User: The target is the surface-adhesin protein E-like domain-containing protein from Nitrosomonas.

Target sequence: MRGILLASIIALATNAVMADWSLVDESADGSAIIYSDFDTVQIAGNKIKMWSLGDFRTVKETNGVKFLSSKYQKEYDCKLGQVRMLAFILFSSNMGKGQVVYSDNQPDKWAPVAAGTVGETLWRLACEKNISKD

Starting minibinder: MMTIREIYERFRQNAPQKSALSPEDREAFEEFLEAVQAKGPQKALQEEGILSPEEEPTPEDQRLLIVLMMVP

Computed backbone of the complex, before any changes:
């Protein structure tokens, strides 16, 4: 008996959606440039998940891990003004290029967003763009 | 002003958020992170009294130092 499986291959938009890194800020000492990918935003009530990229002028190194850039996903609580890291990936080259040299997906605890920081800028951009009005 | 040990232990137990430090504490802690790169994590942590002379950094210490180096 022939079983005919109509496999509808729904070609989901592949992971080839080009990351569109928007410049957000520069660290106070000029050692890092911070970007965000606003197309990666995930909204759940008052919480926003967003991917960002840190790009370094010089190699960072510890315990034999050398990296020039990082991608990291943070979750922002727009009601309580809190943030936590959910995941990060370290890259051997600038702008998320080269080899993955380290990764982690262990969520951190929530912490307050500190005023006058890159963290506050990222929180405002995540929340003001994606949590509705008023 | 907090010592490096106090700052590190706070980050060990809580979210590692350098932006929450005072400017003075932040400056001192960034110097410590430079020492980690220059001398290695074991010696830098031992010199600050975070590790005893015979201790080695745990995998959790490695992760924490990486997070602290990768965020501005």
């Amino acid at each position: 008996m022939r079983g005919i499986l109509l496999a509808s291959i729904i070609a989901l938009a592949t992971n080839a959606v080009m990351a569109d890194w928007s410049l957000v800020d520069e660290s106070a000492d000029g050692s890092a440039i911070i970007y965000s990918d606003f197309d990666t935003v995930q909204i759940a009530g008052n919480k926003i998940k967003m991917w960002s990229l840190g790009d370094f002028r010089t190699v960072k190194e510890t315990n034999g891990v050398k990296f020039l850039s990082s991608k990291y996903q943070k979750e922002y609580d727009c009601k309580l003004g809190q943030v936590r890291m959910l995941a990060f990936i370290l890259f051997s080259s600038n702008m998320g290029k080269g080899q993955v040299v380290y990764s982690d997906n262990q969520p951190d605890k929530w912490a307050p967003v500190a005023a006058g920081t890159v963290g506050e800028t990222l929180w405002r951009l995540a929340c003001e763009k994606n949590i509705s009005k008023d | 002003m907090m010592t490096i040990r106090e700052i590190y232990e706070r980050f060990r137990q809580n979210a590692p958020q350098k932006s929450a430090l005072s400017p003075e504490d932040r400056e001192a802690f960034e110097e410590f992170l430079e020492a980690v790169q220059a001398k290695g994590p074991q010696k830098a942590l031992q010199e600050e009294g975070i590790l005893s002379p015979e201790e080695e950094p745990t995998p959790e210490d490695q992760r924490l130092l990486i997070v602290l180096m990768m965020v501005p």

Model: All structures and binding changes here are computed predictions, not measurements.

User: Briefly, what does Ala20Ser in the binder do to binding?

Model: It has essentially no predicted effect. Neither alanine nor serine at this loop position makes steady contact with the target, so the added hydroxyl seems to find no partner. The starting design stays.

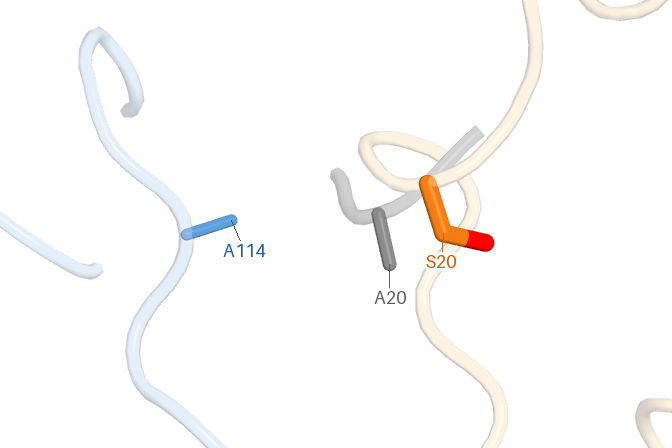
Ala20Ser near target Ala114, with the old side chain gray, the new one orange and target residues blue. Here and below, any dashes link polar atoms that lie close in one sampled model; the text counts only contacts that most of the models share.

User: Is the Ser19Ile mutant a stronger binder than the starting design?

Model: No, it is predicted to be equivalent, so serine stays. In this loop, Ser19 rests against target Thr117, whereas isoleucine only grazes target Ala114. Nearby binder residues gain packing while Gln17 loses its hydrogen bond to the backbone of target Pro112, and these changes may cancel.

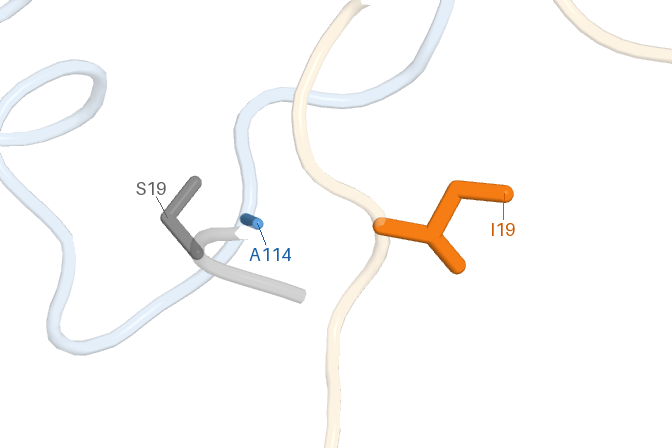
Ser19Ile near target Ala114, with the old binder laid onto the new pose.

User: Hypothetically, would Ser19Glu make binding worse or better?

Model: Better, by prediction. Glutamate keeps the packing against target Thr117 and adds hydrogen bonds to it and to the backbone of target Val118 and Gly119. A carboxylate is a good acceptor for backbone amides at the start of a helix, which probably explains the gain. This becomes the best design so far.

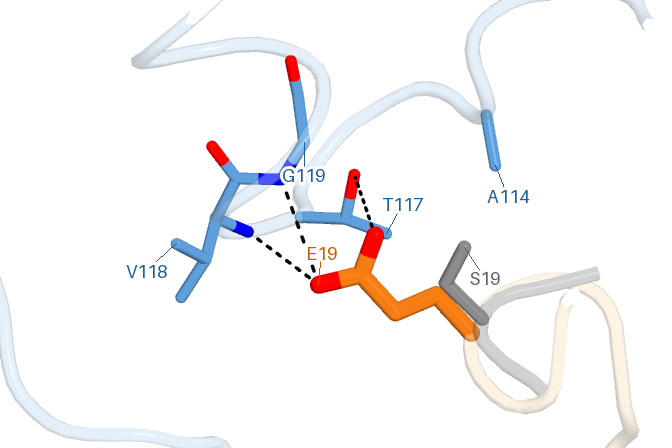
Ser19Glu with target Ala114, Thr117, Val118 and Gly119.

User: What does Val36Thr do to binding?

Model: It impairs predicted binding and is dropped. Val36, in helix 2, lightly touches target Thr62, while threonine has no steady contact. Binder Glu19, Gln37 and Gln62 also lose interactions, so the more polar residue may disturb how the binder sits.

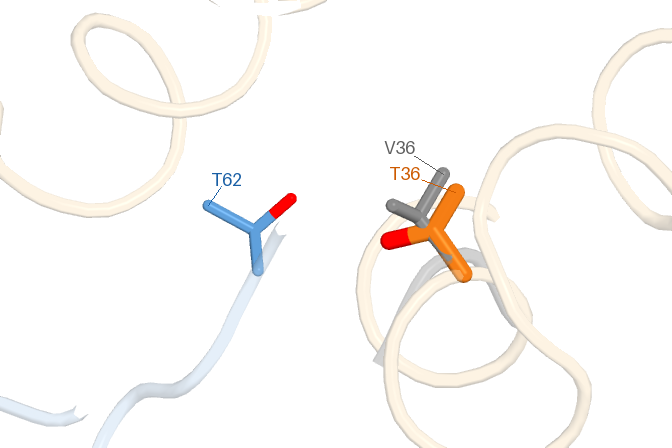
Val36Thr beside target Thr62.

User: Is the Met69Gln mutant stronger than the best design so far?

Model: No, it is predicted to be far weaker. Met69, in helix 4, lies against target Thr62. With glutamine the binder cannot be placed reliably, so its new contacts are unknown. A nonpolar side chain may be needed here, and methionine stays.

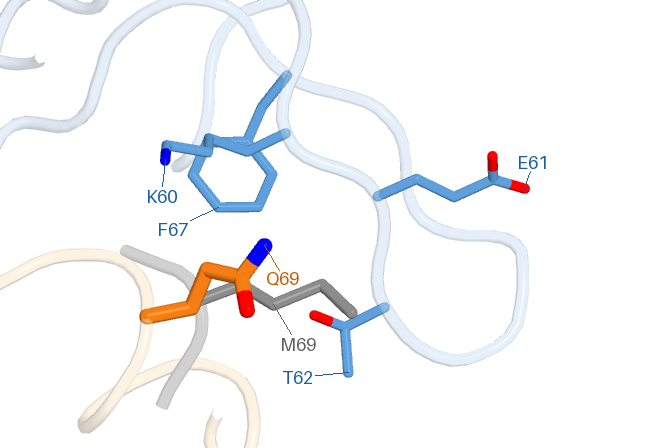
Met69Gln with target Lys60, Glu61, Thr62 and Phe67.

User: Would Glu30Asn + Gln37His + Val71Gly make binding worse or better?

Model: Worse, in the model. In helix 2, Asn30 removes a negative charge near target Asp29, but His37 merely leans on target Glu61, where glutamine bonds to that residue's backbone and packs against target Lys60. Gly71, in the terminal loop, loses a light touch on target Met85. No single substitution can be blamed, and none is kept.

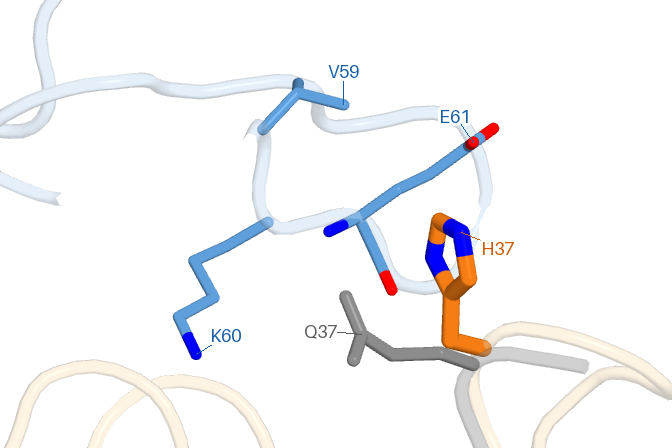
Gln37His with target Val59, Lys60 and Glu61.

User: Briefly, how does Arg63Asn affect binding?

Model: It greatly impairs predicted binding. From helix 4, Arg63 forms salt bridges with target Asp104 and Asp108 and a hydrogen bond to the backbone of target Gln106. Asparagine bonds to target Tyr102 and Asp104, and the binder shifts. A short, neutral side chain apparently cannot anchor this acidic patch, so arginine stays.

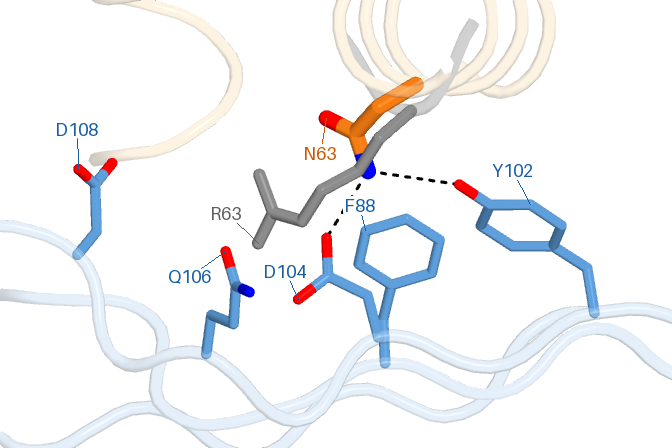
Arg63Asn with target Phe88, Tyr102, Asp104, Gln106 and Asp108.

User: Does the Pro72Tyr mutant bind more strongly than the best design so far?

Model: No, its computed binding is far weaker, and it is discarded. The terminal proline sits against target Ile34, while tyrosine only brushes target Ser31 and Lys60. Binder Glu19 also loses its hydrogen bonds, suggesting that the large ring fits poorly and unsettles the wider interface.

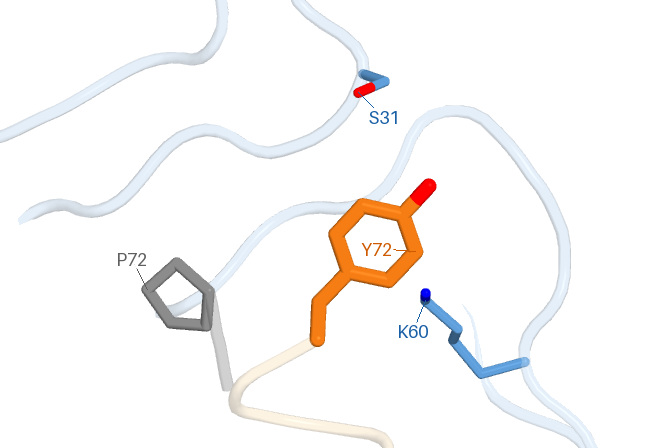
Pro72Tyr near target Ser31 and Lys60, with the old binder laid onto the new pose.

User: Hypothetically, would Gln37Ala make this binder worse or better?

Model: Worse, by prediction, so it is not kept. Glutamine packs against target Lys60 and bonds to the backbone of target Glu61, whereas alanine scarcely reaches Glu61. This position seems to need a longer side chain to engage that strand.

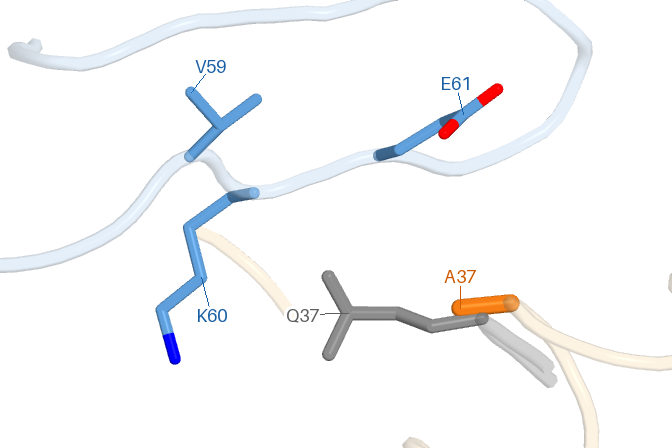
Gln37Ala with target Val59, Lys60 and Glu61.

User: What does Gln37Met + Gln62Asn + Val71Asp do to binding?

Model: It improves predicted binding. Met37 gives up the backbone hydrogen bond but lies along target Lys60 and Glu61. Asn62, in helix 4, still packs against target Asn63 without glutamine's hydrogen bond. Asp71 sits more firmly on target Met85 than valine and adds a salt bridge to target Lys74. That charge pair is a plausible contributor, though its share is not isolated. All three join Glu19 in the best design so far.

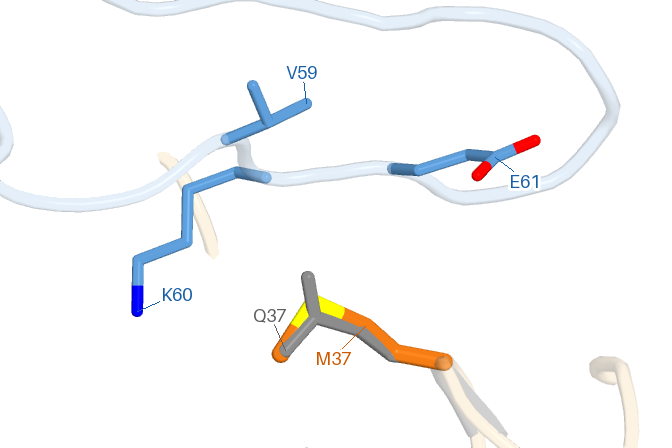
Gln37Met with target Val59, Lys60 and Glu61.

User: Is the Ile66Asp mutant stronger than that design?

Model: No, it is predicted to be far weaker. Ile66, in helix 4, nestles against target Thr62, Phe88 and Tyr102. Aspartate hydrogen-bonds to target Thr62 and Asn63 but loses both aromatic contacts. Those bonds probably cannot repay the cost of putting a charge on a largely nonpolar surface. Isoleucine stays.

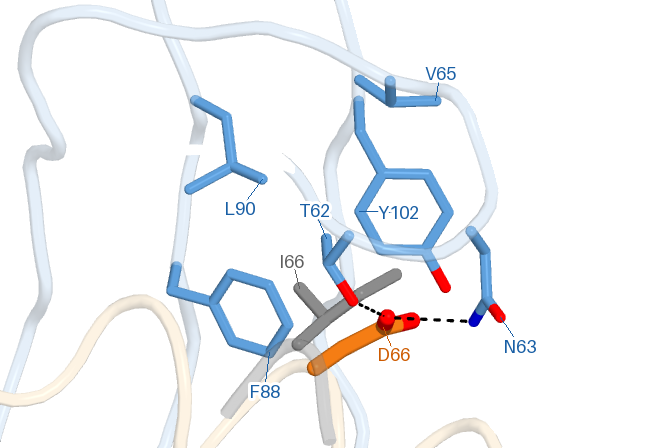
Ile66Asp with target Thr62, Asn63, Phe88 and Tyr102.

User: Would Pro41Ala make binding worse or better?

Model: Neither, in the model, and proline is retained. Pro41, in helix 3, only skims target Thr62 and Asn63, and alanine still skims Thr62, so the position appears peripheral.

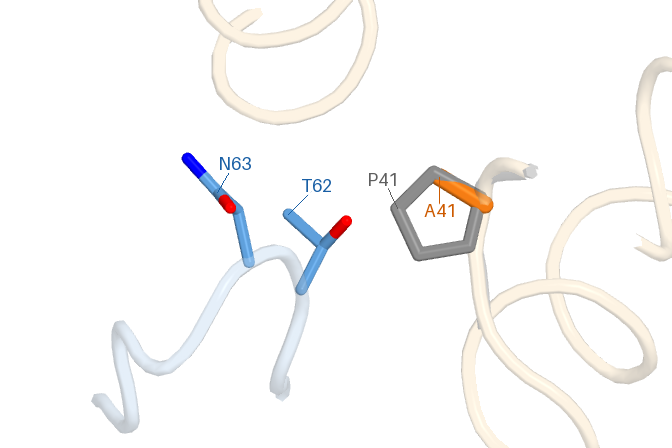
Pro41Ala near target Thr62 and Asn63.

User: Briefly, what is the effect of Ala15Ile?

Model: It impairs computed binding and is dropped. This loop residue moves from target Lys109 to target Arg84 and Ala111. Despite some gains nearby, binder Gln13 loses its backbone hydrogen bond to Lys109, and Glu19 loses those to target Thr117 and Gly119. The extra bulk may displace the loop.

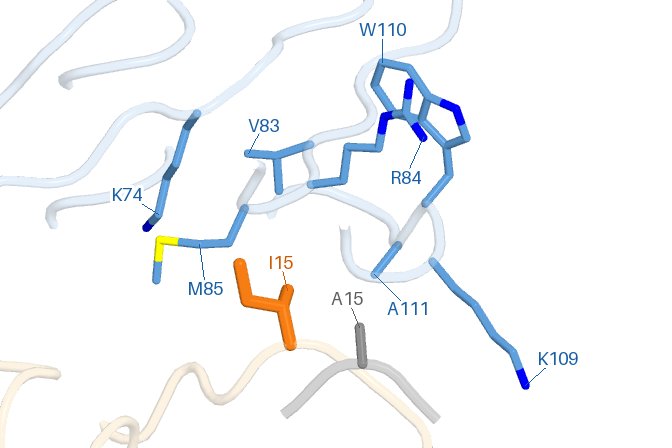
Ala15Ile with target Val83, Arg84, Lys109, Trp110 and Ala111.

User: Is the Glu30Lys + Arg63Tyr + Asp71Glu mutant stronger than the best design so far?

Model: No, it is predicted to be far weaker, and none of it is kept. No dependable bound arrangement emerges, so new contacts cannot be read. Lys30 removes a like charge near target Asp29, and Glu71 lengthens the partner of target Lys74. Tyr63 cannot form arginine's salt bridges, a likely cost given Arg63Asn, but the effects are not separable.

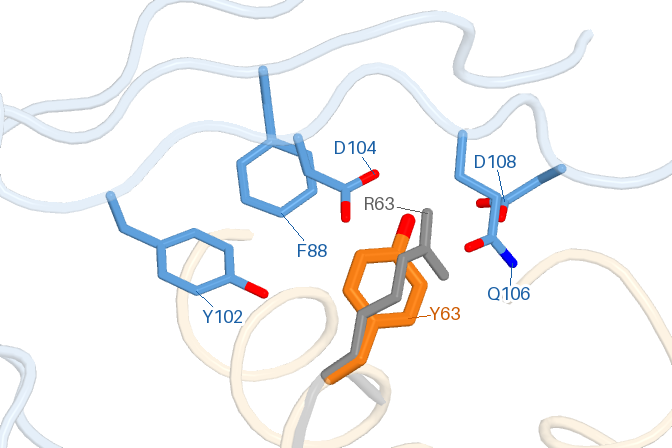
Arg63Tyr near target Asp104, Gln106 and Asp108, with the mutant laid onto the earlier design's pose.

User: Hypothetically, would Asp71Tyr make binding worse or better?

Model: Worse, by prediction. Tyrosine touches and hydrogen-bonds to target Lys74, but gives up the salt bridge and the packing on target Met85. A compact, charged partner seems to suit that lysine better, and aspartate stays.

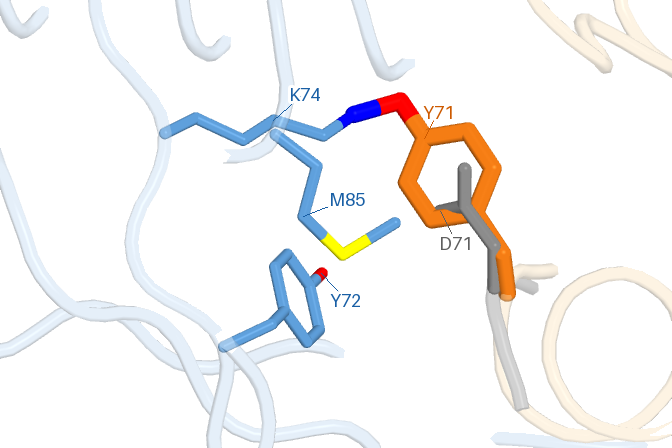
Asp71Tyr with target Tyr72, Lys74 and Met85.

User: What does Ile66Ala do to binding?

Model: It impairs predicted binding, so it is set aside. Alanine still meets target Phe88 and Tyr102 but no longer reaches target Thr62. The penalty is smaller than with aspartate, suggesting that this surface tolerates lost bulk better than added charge.

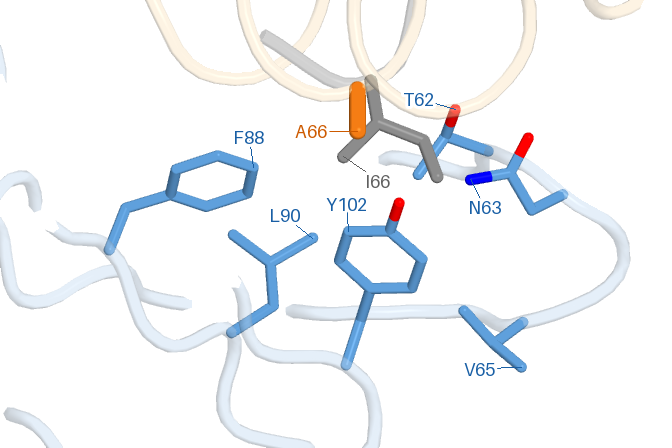
Ile66Ala with target Thr62, Val65, Phe88 and Tyr102.

User: Is the Glu19Lys + Glu30Asp + Met69Arg mutant stronger than the best design so far?

Model: No, its modelled binding is far weaker. Lys19 loses glutamate's hydrogen bonds and hardly reaches target Thr117. Asp30 has no steady contact, where glutamate lies near target Asp29. Arg69 keeps methionine's contact with target Thr62 and adds others, but brings a positive charge close to target Lys60. Either new positive residue could be costly, and all three substitutions are dropped.

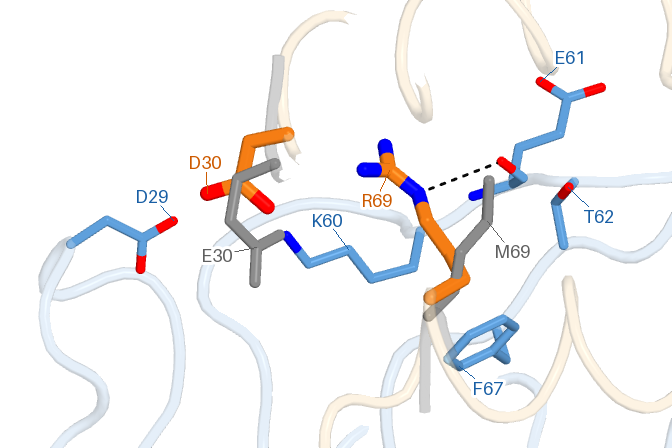
Met69Arg + Glu30Asp with target Asp29, Lys60, Glu61, Thr62 and Phe67.

User: Would Ala20Phe make this binder worse or better?

Model: Neither, by prediction, so alanine stays. Alanine just grazes target Ala114, while phenylalanine packs against both it and target Pro112. However, neighboring binder Glu19 loses its hydrogen bonds, which may offset the added packing.

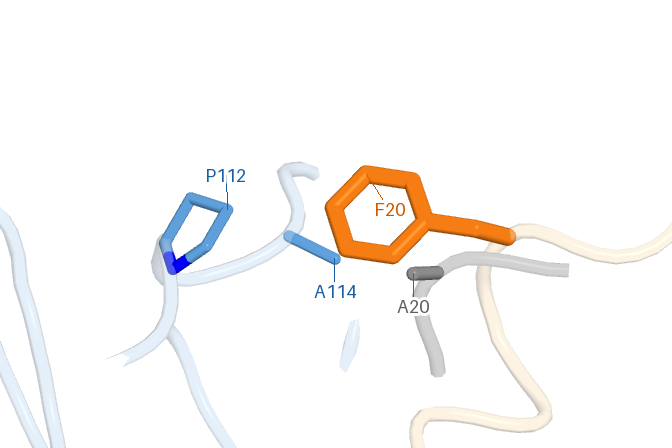
Ala20Phe with target Pro112 and Ala114.

User: Briefly, how does Met70Ala affect binding?

Model: It improves predicted binding and is kept. Met70, in helix 4, contacts target Phe67, Ser70, Tyr72, Met85, Phe88 and Leu90. Alanine retains only the Phe88 contact and the backbone hydrogen bond to target Ser70, while binder Pro72 gains packing on target Phe56. The contacts do not readily explain the gain, though a smaller residue may let the end of the helix settle more comfortably.

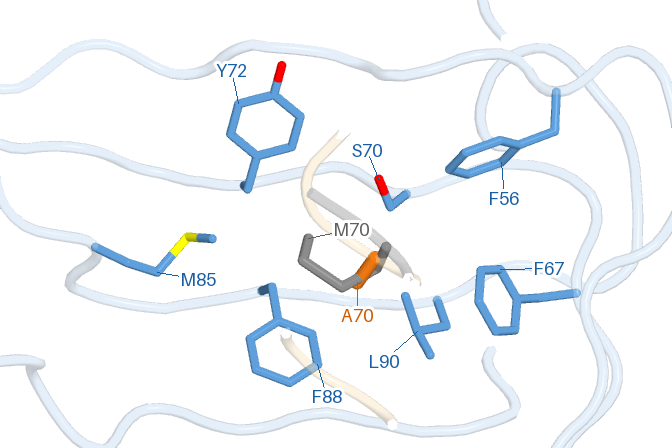
Met70Ala with target Phe56, Phe67, Ser70, Tyr72, Met85, Phe88 and Leu90.

User: Which design is best overall?

Model: The one carrying Ser19Glu + Gln37Met + Gln62Asn + Met70Ala + Val71Asp. It is predicted to bind far better than the start, with a confidently modelled interface.

Final sequence: MMTIREIYERFRQNAPQKEALSPEDREAFEEFLEAVMAKGPQKALQEEGILSPEEEPTPEDNRLLIVLMADP

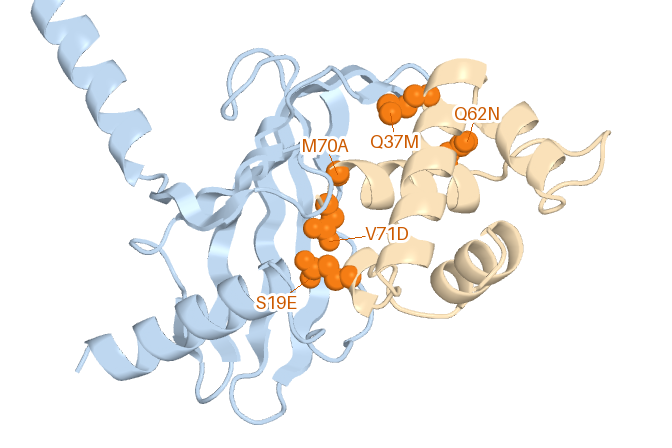
The whole final complex, with the target pale blue, the binder pale orange and side chains that differ from the start as orange spheres.

User: What does this target want from a binder?

Model: The predictions favor an interface built around helix 4. There, Arg63 pairs with target Asp104 and Asp108, nonpolar Ile66 and Val67 cover target Phe88, Met69 rests on target Thr62, and alanine suits position 70 better than methionine. Just beyond, Asp71 pairs with target Lys74, and compact Pro72 fits against target Ile34 and Phe56.

Elsewhere on the binder, they favor glutamate at 19 to accept hydrogen bonds around target Thr117 to Gly119, a small residue at 15, valine over threonine at 36, and a long side chain at 37 that reaches target Lys60. Positions 20 and 41 tolerate the substitutions tried.

The predictions argue against removing the charge at binder position 63, shrinking 66 or making it acidic, making 69 polar, or placing tyrosine at 71 or 72. They also caution against judging by contacts alone, since a larger side chain can touch more of the target without improving predicted binding.